# Nanobody designs against EthD

The target is ethyl tert-butyl ether degradation protein EthD, from Pseudomonadota: MINLTVLYPQPDDVEKFESDYADHIKLFHKRTGLPNDVKPYTVTRFAHGPQGKPPYYLMFSMPFDSAEALELAMTSPGMQAVAADVNRISTWGAPTVLIGQSD

The starting nanobody, numbered sequentially along its chain: EVQLQASGGGFVQPGGSLRLSCAASGATLNAFMTGWFRQAPGKEREFVSAIRPSSGSLHYYADSVKGRFTISRDNSKNTVYLQMNSLRAEDTATYYCAWNGLDRDGDFKWYWGQGTQVTVSS

Here is the predicted structure of the unmutated complex.
Amino acid sequence: MINLTVLYPQPDDVEKFESDYADHIKLFHKRTGLPNDVKPYTVTRFAHGPQGKPPYYLMFSMPFDSAEALELAMTSPGMQAVAADVNRISTWGAPTVLIGQSD
Amino acid sequence: EVQLQASGGGFVQPGGSLRLSCAASGATLNAFMTGWFRQAPGKEREFVSAIRPSSGSLHYYADSVKGRFTISRDNSKNTVYLQMNSLRAEDTATYYCAWNGLDRDGDFKWYWGQGTQVTVSS
């Protein structure tokens, strides 16, 4: 399983970030043609950590069956538009984008 | 090219069960979802359930069917199933097996096979 992960830094204004992120996810569904009920991803919010406030507020993770599947999706015009929109919503620091393999 | 054949529809009483099958042939289902949509007369087509083709463990349900419907996949037969339990009159619809894949322009699009009629009569 190949995972695309996006980590967003802690926002100064959580309500604004959540509003912008909701619009970002709407764009994802618009450009992939997926109904709102079809969510091939998980979203994890980090309220606290064992050493206080964690460096990230939100993690988006989307699994792919192979590296080829990831590359095909990431080069699609729709997904490129979604990737470009990350700059609009991540105003409290650059997001971290990771491609990993899970067991 | 992927070809989808849905089967298993029929007439059933409320509270009954049916199992739909969707056999896929042609190109691979990698990176895409296979699933089910339904359309009642005079209504728009709506999402029912979807499953990732290779993992078999990544599955999704519309709120209206959660806990009653179960989607599954037999990778050896390249077949997706929809087990429908506790059927209600509002589940009456034509059920379409569907596949989400890239079109020629590189955008994701749903493709539909032929539908199978499910009728739940009180």
């Amino acid at each position: 399983m190949i995972n695309l992960t996006v980590l967003y830094p802690q926002p100064d204004d959580v309500e604004k970030f959540e509003s912008d992120y909701a619009d970002h996810i709407k764009l994802f569904h618009k450009r992939t043609g997926l109904p709102n009920d079809v969510k091939p991803y998980t979203v994890t919010r980090f309220a606290h950590g064992p050493q206080g406030k964690p460096p990230y507020y939100l993690m988006f993770s989307m699994p792919f069956d192979s590296a080829e599947a990831l590359e095909l999706a990431m080069t699609s015009p729709g997904m490129q538009a979604v990737a470009a929109d990350v700059n609009r919503i991540s105003t409290w620091g650059a997001p971290t984008v990771l491609i990993g393999q899970s067991d | 090219e992927v070809q989808l054949q849905a089967s298993g529809g029929g007439f059933v009483q409320p509270g009954g069960s049916l199992r739909l099958s969707c056999a896929a042939s042609g190109a691979t289902l990698n990176a895409f979802m296979t699933g089910w949509f339904r359309q009642a007369p005079g209504k728009e087509r709506e999402f029912v359930s979807a499953i990732r083709p290779s993992s078999g463990s990544l599955h999704y349900y519309a709120d209206s069917v959660k806990g009653r419907f179960t989607i599954s996949r037999d990778n050896s037969k390249n077949t997706v199933y929809l087990q429908m339990n506790s059927l209600r009159a509002e589940d009456t619809a034509t059920y379409y097996c569907a596949w989400n894949g890239l079109d020629r322009d590189g955008d994701f699009k749903w493709y539909w096979g032929q539908g199978t009629q499910v009728t739940v009569s009180s």

All structures and binding outcomes here are computed predictions, not laboratory measurements.

## Arg52Leu+Asp107Ser

In the binder's CDR2, Arg52 hydrogen-bonds to the backbone of target Pro63. In CDR3, Asp107 grazes target Arg31, Pro77 and Gly78. What's the verdict on this pair of swaps?

Unfavourable, with far weaker predicted binding, so the starting design remains the incumbent. No reliable pose emerges. Leucine's side chain cannot donate a hydrogen bond, which may matter, but neither swap is isolated.

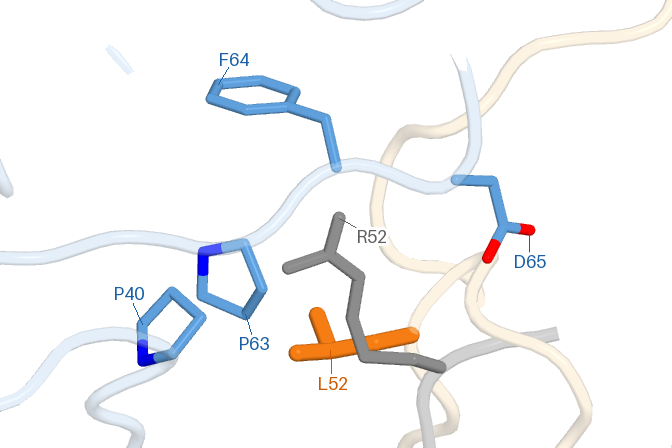
Arg52Leu near target Pro40, Pro63, Phe64 and Asp65, with the old side chain gray, the new one orange and target residues blue. Each close-up shows one of several predicted models, with close polar atoms joined by dashes; the text goes by what most predictions agree on, which may be fewer bonds.

## Phe32Trp+Ser54Gly+Phe108Tyr

Binder Phe32, in CDR1, brushes target Leu72, while Ser54 hydrogen-bonds to target Asp65 and Phe108 rests on target Thr32. What is the expected outcome?

Probably improved binding, and this becomes the incumbent. Trp32 packs against target Leu34, Met62 and Ala73. Tyr108 keeps Thr32, adds Ser76 and Met79, and forms a backbone hydrogen bond with Arg31. Gly54 only skims Asp65. The larger aromatics plausibly bury more surface, though the credit cannot be divided.

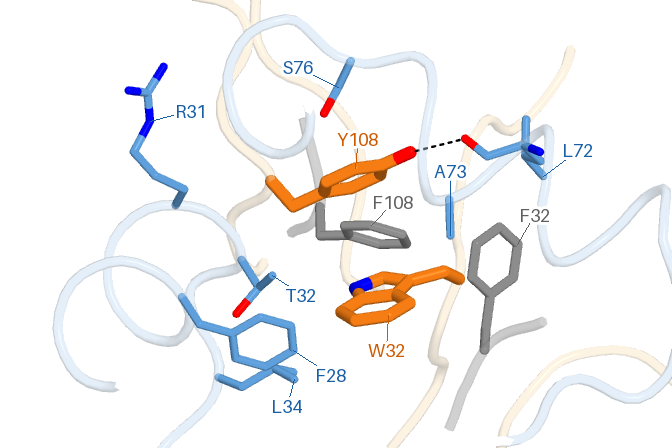
Phe108Tyr+Phe32Trp among target Phe28, Arg31, Thr32, Leu34, Leu72, Ala73 and Ser76.

## Gly56Pro

Binder Gly56, in CDR2, makes only glancing contact with target Asp65. Does proline here reduce binding?

Yes, the predicted drop is large, and the incumbent stays. The model finds no convincing pose. The loop may need a backbone shape that flexible glycine allows and proline's ring forbids.

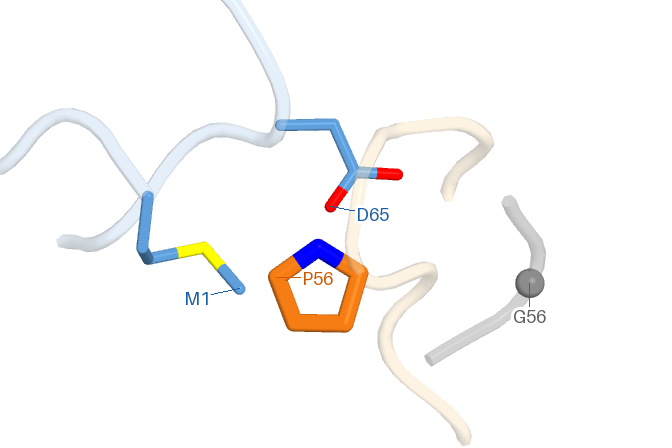
Gly56Pro laid onto the earlier pose, near target Met1 and Asp65.

## Arg52Asn+Gly56Pro

Binder Arg52 bonds to target Pro63's backbone and now also lies against Phe64, while Gly56 grazes Asp65. Is this pair worth trying?

Probably not; binding is predicted to fall sharply, and the swaps are dropped. Again there is no reliable pose. Proline alone does similar damage, so this says little about asparagine.

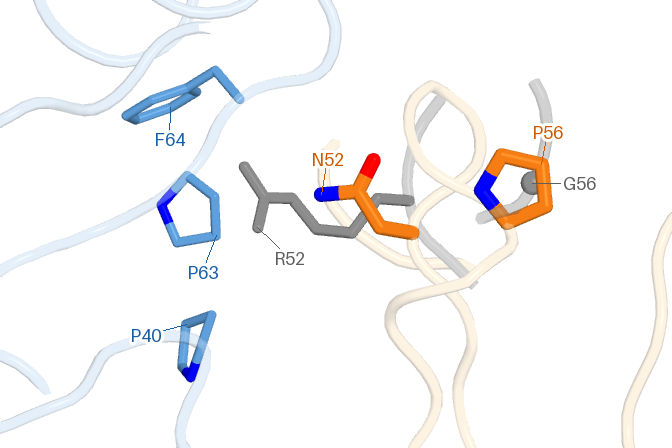
Arg52Asn+Gly56Pro with target Pro40, Pro63 and Phe64.

## Gly106Phe+Tyr108Asn

In the binder's CDR3, Gly106 and Tyr108 make backbone hydrogen bonds with target Gly78 and Arg31, respectively. Tyr108 also covers Thr32, Ser76 and Met79. How would these swaps change the interaction?

They are predicted to strengthen it, giving a new incumbent. Neither new residue holds a lasting contact, and binder Asp107 loses its salt bridge to target Arg31. However, Trp32 gains target Pro40, and binder Leu102 gains Thr32 and Ala73. The benefit may be indirect, with Leu102 settling into room vacated by tyrosine.

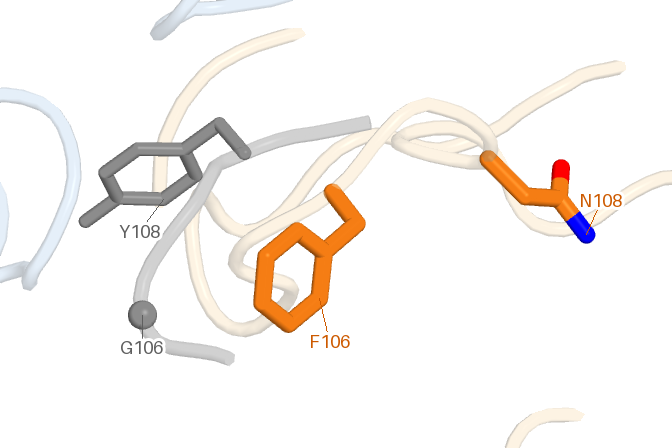
Tyr108Asn+Gly106Phe, with the old binder laid onto the new pose and no target residue near enough to draw.

## Lys109Ser

Binder Lys109, in CDR3, lies against target Arg31 and Gly33, bringing two positive charges close together. What does serine do here?

It boosts predicted binding and joins the incumbent. Ser109 merely brushes Arg31, so relief of charge repulsion is the likely reason. Binder Trp32 also trades target Leu34 for Met62, Met79 and a hydrogen bond to Thr32's backbone.

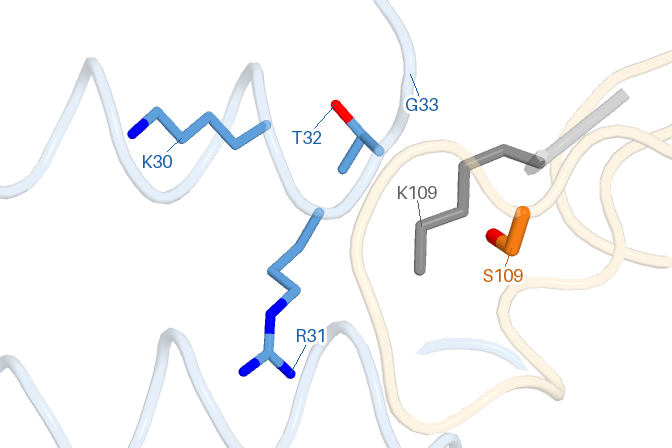
Lys109Ser beside target Lys30, Arg31, Thr32 and Gly33.

## Asp105Ser+Phe106Gly+Asn108Tyr

In the incumbent's CDR3, Asp105 rests on target Pro77, Phe106 grazes Arg31, and Asn108 makes a backbone hydrogen bond with Lys30. What's the verdict on swapping all three?

Unfavourable: predicted binding weakens, and the incumbent stands. Ser105 has no stable contact, while Gly106 and Tyr108 recover their earlier ones. Binder Trp32 loses target Pro40, Met79 and its bond to Thr32, suggesting that tyrosine competes with it for the same patch.

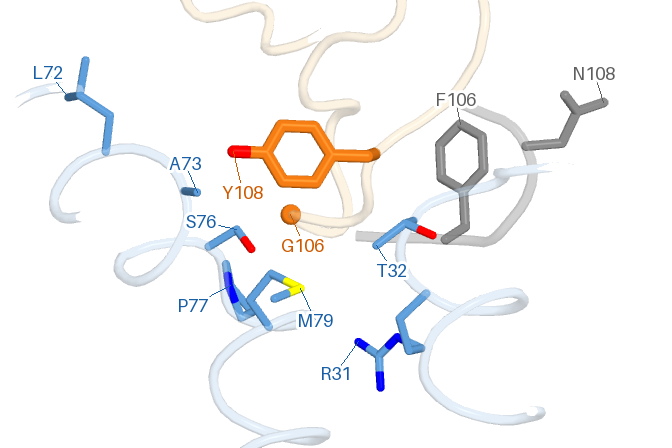
Asn108Tyr+Phe106Gly, with the old binder laid onto the new pose, near target Arg31, Thr32, Ala73, Ser76 and Met79.

## Asp105Ser+Asn108Tyr

Here binder Phe106 stays, while Asp105, on target Pro77, and Asn108, bonded to target Lys30, are swapped. What outcome is expected?

Probably much diminished binding, so neither swap is kept. The binder shifts, leaving Tyr108 on target Ala73 and Ser105 just reaching Pro77. Trp32 again loses Met79 and its bond to Thr32, consistent with crowding by tyrosine.

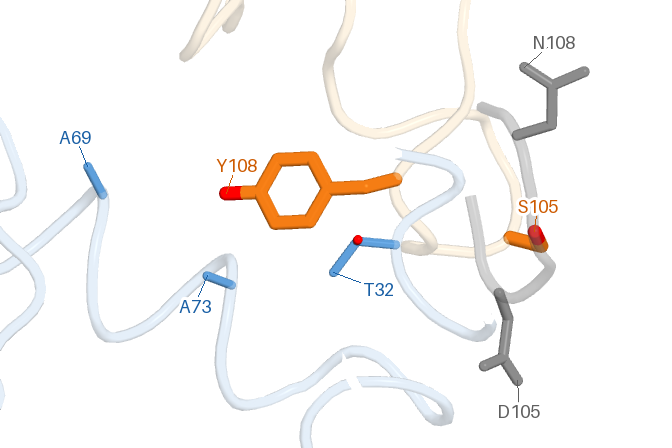
Asn108Tyr+Asp105Ser, with the old binder laid onto the new pose, near target Thr32, Ala69 and Ala73.

## Met33Pro+Leu58Glu+Phe106Met

Binder Met33, in CDR1, touches target Leu34. Leu58, in CDR2, sits against Met1, Pro63 and Phe64 on the target's strands, and Phe106 skims Arg31. Do these swaps reduce binding?

Yes, greatly, by prediction, and they are discarded. No trustworthy pose results. Charged glutamate seems ill suited to that hydrophobic patch, and proline could distort CDR1, but the causes cannot be separated.

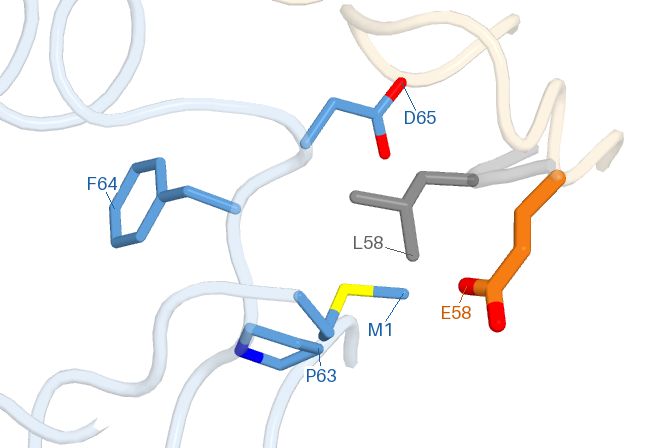
Leu58Glu near target Met1, Pro63, Phe64 and Asp65.

## Thr34Ser+Gly56Pro

Neither Thr34 in CDR1 nor Gly56 in CDR2 keeps a steady hold on the target in the incumbent. Is swapping them worthwhile?

Probably not; a steep fall in binding is predicted, and the incumbent remains. The new residues also make no lasting contact, yet the binder moves and Trp32 leaves target Phe28 and Thr32 for Leu34 and Phe64. Proline is the likelier cause, given its earlier effect.

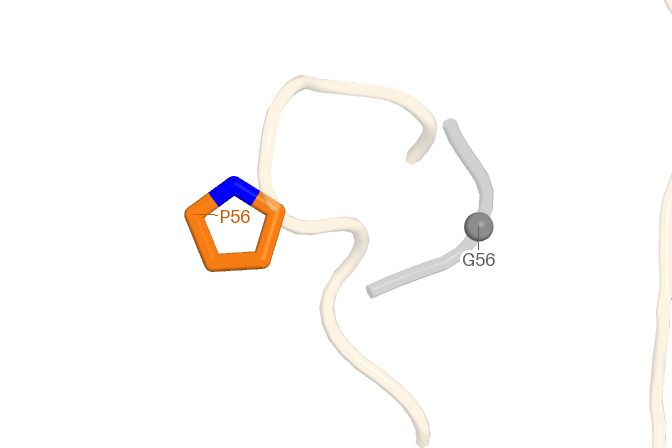
Gly56Pro, with the old binder laid onto the new pose and no target residue within drawing range.

## Gly56Pro

Binder Gly56, with no stable target contact, is now swapped alone in the current incumbent. How would this change the interaction?

It is predicted to weaken it greatly, so glycine stays. Pro56 gains no contact, the pose moves, and Trp32 again loses target Phe28 and Thr32. Proline is sufficient for the loss, probably by reshaping CDR2.

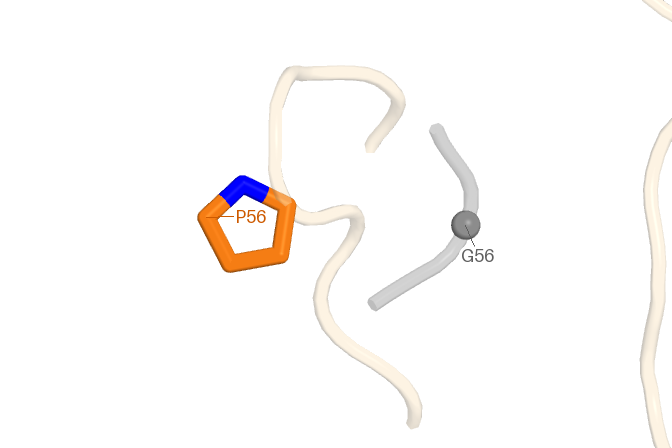
Gly56Pro alone, with the old binder laid onto the new pose and no target residue close enough to show.

## Ala31Val

Binder Ala31, in CDR1, has no persistent target contact. Briefly, what does valine do to binding?

It leaves predicted binding about as is, and is not adopted. Val31 reaches target Leu72 and binder Leu102 picks up Ser76, but this extra packing apparently adds little.

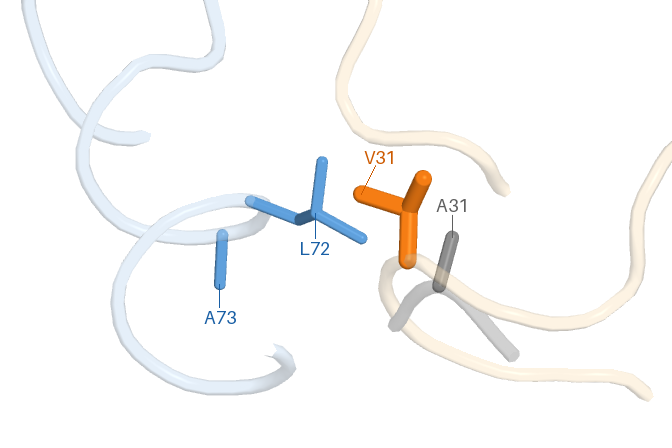
Ala31Val beside target Leu72 and Ala73.

## Phe106Gly+Asn108Tyr

Binder Phe106 brushes target Arg31, and Asn108 bonds to target Lys30 through the backbone. What's the verdict on this pair?

Unfavourable, with weaker modelled binding; the incumbent holds. In a shifted pose, Gly106 grazes target Ser76 and Pro77. Tyr108 spreads over Thr32, Ala73, Ser76 and Met79 and bonds to Leu72's backbone. Meanwhile binder Trp32 loses its bond to Thr32, and Leu102 its packing there. Tyrosine's contacts seem to come at its neighbours' expense.

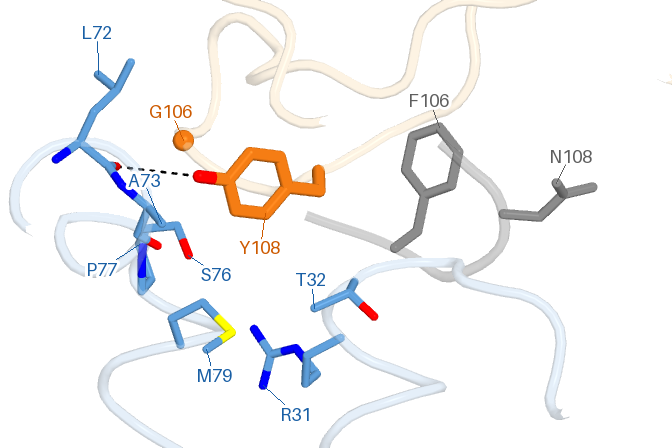
Asn108Tyr+Phe106Gly, with the old binder laid onto the new pose, among target Thr32, Leu72, Ala73, Ser76 and Met79.

## Asp105Ser

Binder Asp105 leans on target Pro77. What is the expected outcome of this swap alone?

Probably unchanged binding, so aspartate stays. Ser105 and binder Ser109 both gain hydrogen bonds to target Arg31, perhaps offsetting the lost packing. This points to the accompanying swaps, especially Asn108Tyr, as the cause of the earlier losses with Ser105.

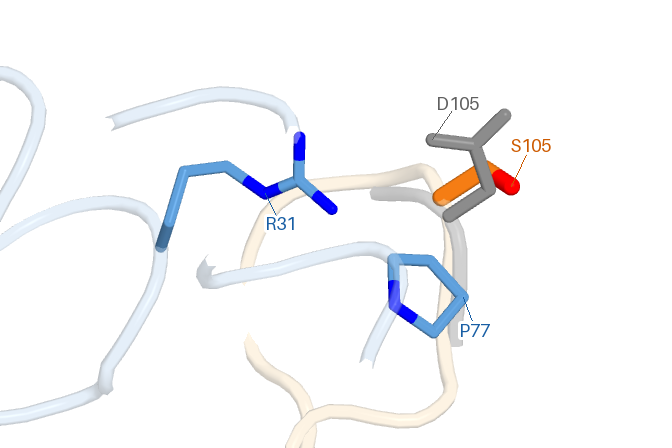
Asp105Ser with target Arg31 and Pro77.

## Arg52Phe+Gly54Ser+Asp105Ser

Binder Arg52 bonds to target Pro63's backbone, Gly54 skims Asp65, and Asp105 rests on Pro77. Does this combination reduce binding?

Yes, a large reduction is predicted, and it is set aside. Phe52 packs against target Pro40 and Met62, Ser54 bonds to Asp65, and Ser105 grazes Arg31. Binder Trp32 loses Phe28, Pro40 and Met79. Phenylalanine may intrude on tryptophan's site while giving up arginine's hydrogen bond, though Ser54 could contribute.

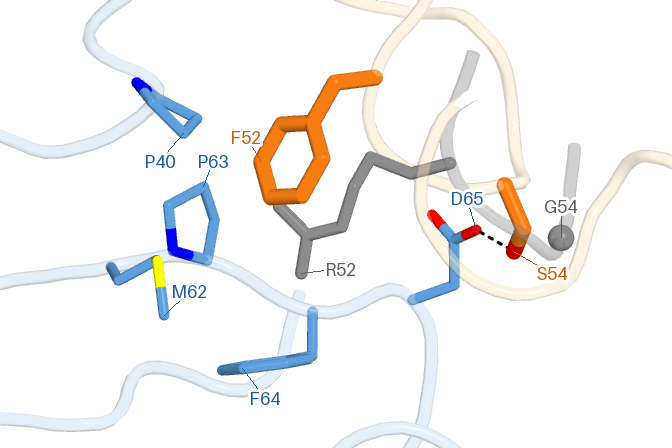
Arg52Phe+Gly54Ser near target Pro40, Met62, Pro63, Phe64 and Asp65.

## Pro53Asp+Asn100Gly

Binder Pro53, in CDR2, lightly touches target Asp65 and Ala69. Asn100, in CDR3, hydrogen-bonds to target Thr32's backbone. Are these swaps worth making?

Probably not; predicted binding falls a long way, and the incumbent is retained. Asp53 packs on Asp65 and Ala69 and bonds to Asp65's backbone, but brings two negative charges together. Gly100 loses its hold, and Trp32 loses target Phe28, Met79 and its bond to Thr32. Repulsion, the missing asparagine or both could be responsible.

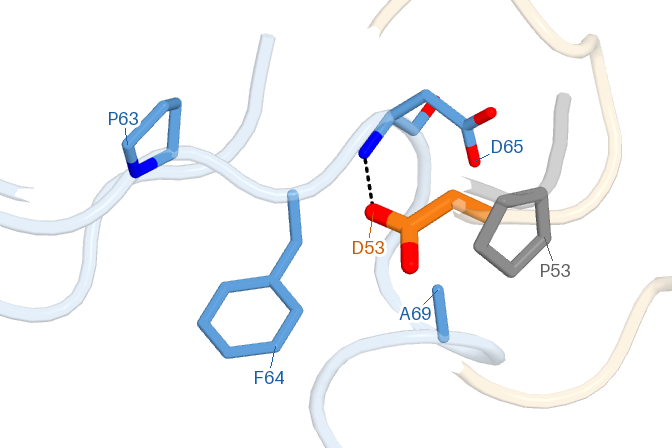
Pro53Asp near target Pro63, Phe64, Asp65 and Ala69.

## Arg52Leu+Asp107Gln+Trp110Leu

Binder Arg52 bonds to target Pro63's backbone. Asp107 touches target Lys30 and again forms a salt bridge with Arg31, while Trp110, in CDR3, lies on Gly33 and bonds to its backbone. How would these swaps change the interaction?

They are predicted to weaken it severely and are not kept. No credible pose appears. Each swap removes a charge or hydrogen-bond donor in use at the interface, so any could contribute.

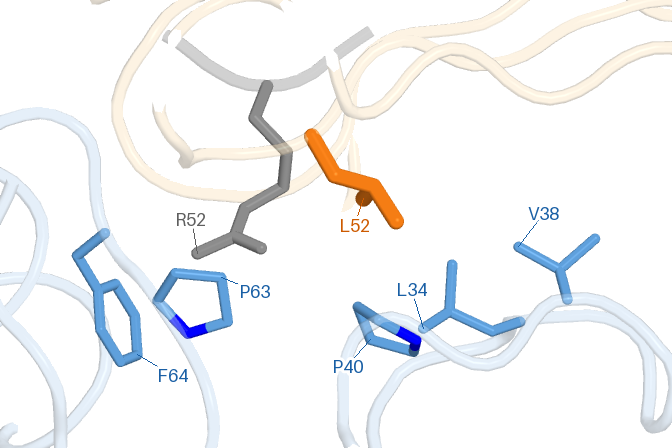
Arg52Leu near target Leu34, Val38, Pro40, Pro63 and Phe64.

## What EthD wants from a binder

The best design carries Phe32Trp+Ser54Gly+Gly106Phe+Phe108Asn+Lys109Ser: EVQLQASGGGFVQPGGSLRLSCAASGATLNAWMTGWFRQAPGKEREFVSAIRPGSGSLHYYADSVKGRFTISRDNSKNTVYLQMNSLRAEDTATYYCAWNGLDRDFDNSWYWGQGTQVTVSS

Its predicted binding is far better than the starting design's, with moderate confidence in the modelled interface.

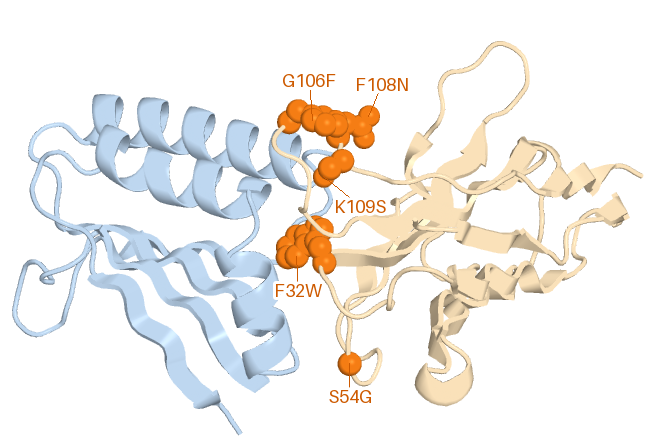
The final complex, with the target pale blue, the binder pale orange and side chains that differ from the start as orange spheres.

The predictions favor a large aromatic at binder position 32, where tryptophan packs among target Phe28, Thr32, Pro40, Met62 and Met79 and bonds to Thr32's backbone. Hydrophobic side chains surround it: Leu102 on target Thr32, Ala73 and Met79, Leu58 on the strands, Met33 on Leu34, and framework Phe47 and Tyr60 on the loop from Pro35 to Pro40.

They also favor keeping the donors Arg52, Asn100 and Trp110, which bond to the target's backbone, although none is swapped alone. Near target Lys30 and Arg31, the preferred arrangement is an acid at binder 107 and small, neutral polar residues at 108 and 109, with Phe106 alongside.

The clearest things to avoid are proline at binder 56 and lysine at 109, next to target Arg31. With less certainty, the predictions also disfavor aromatics at 52 or 108 that compete with Trp32, an acid at 53 facing target Asp65, and a charge at 58.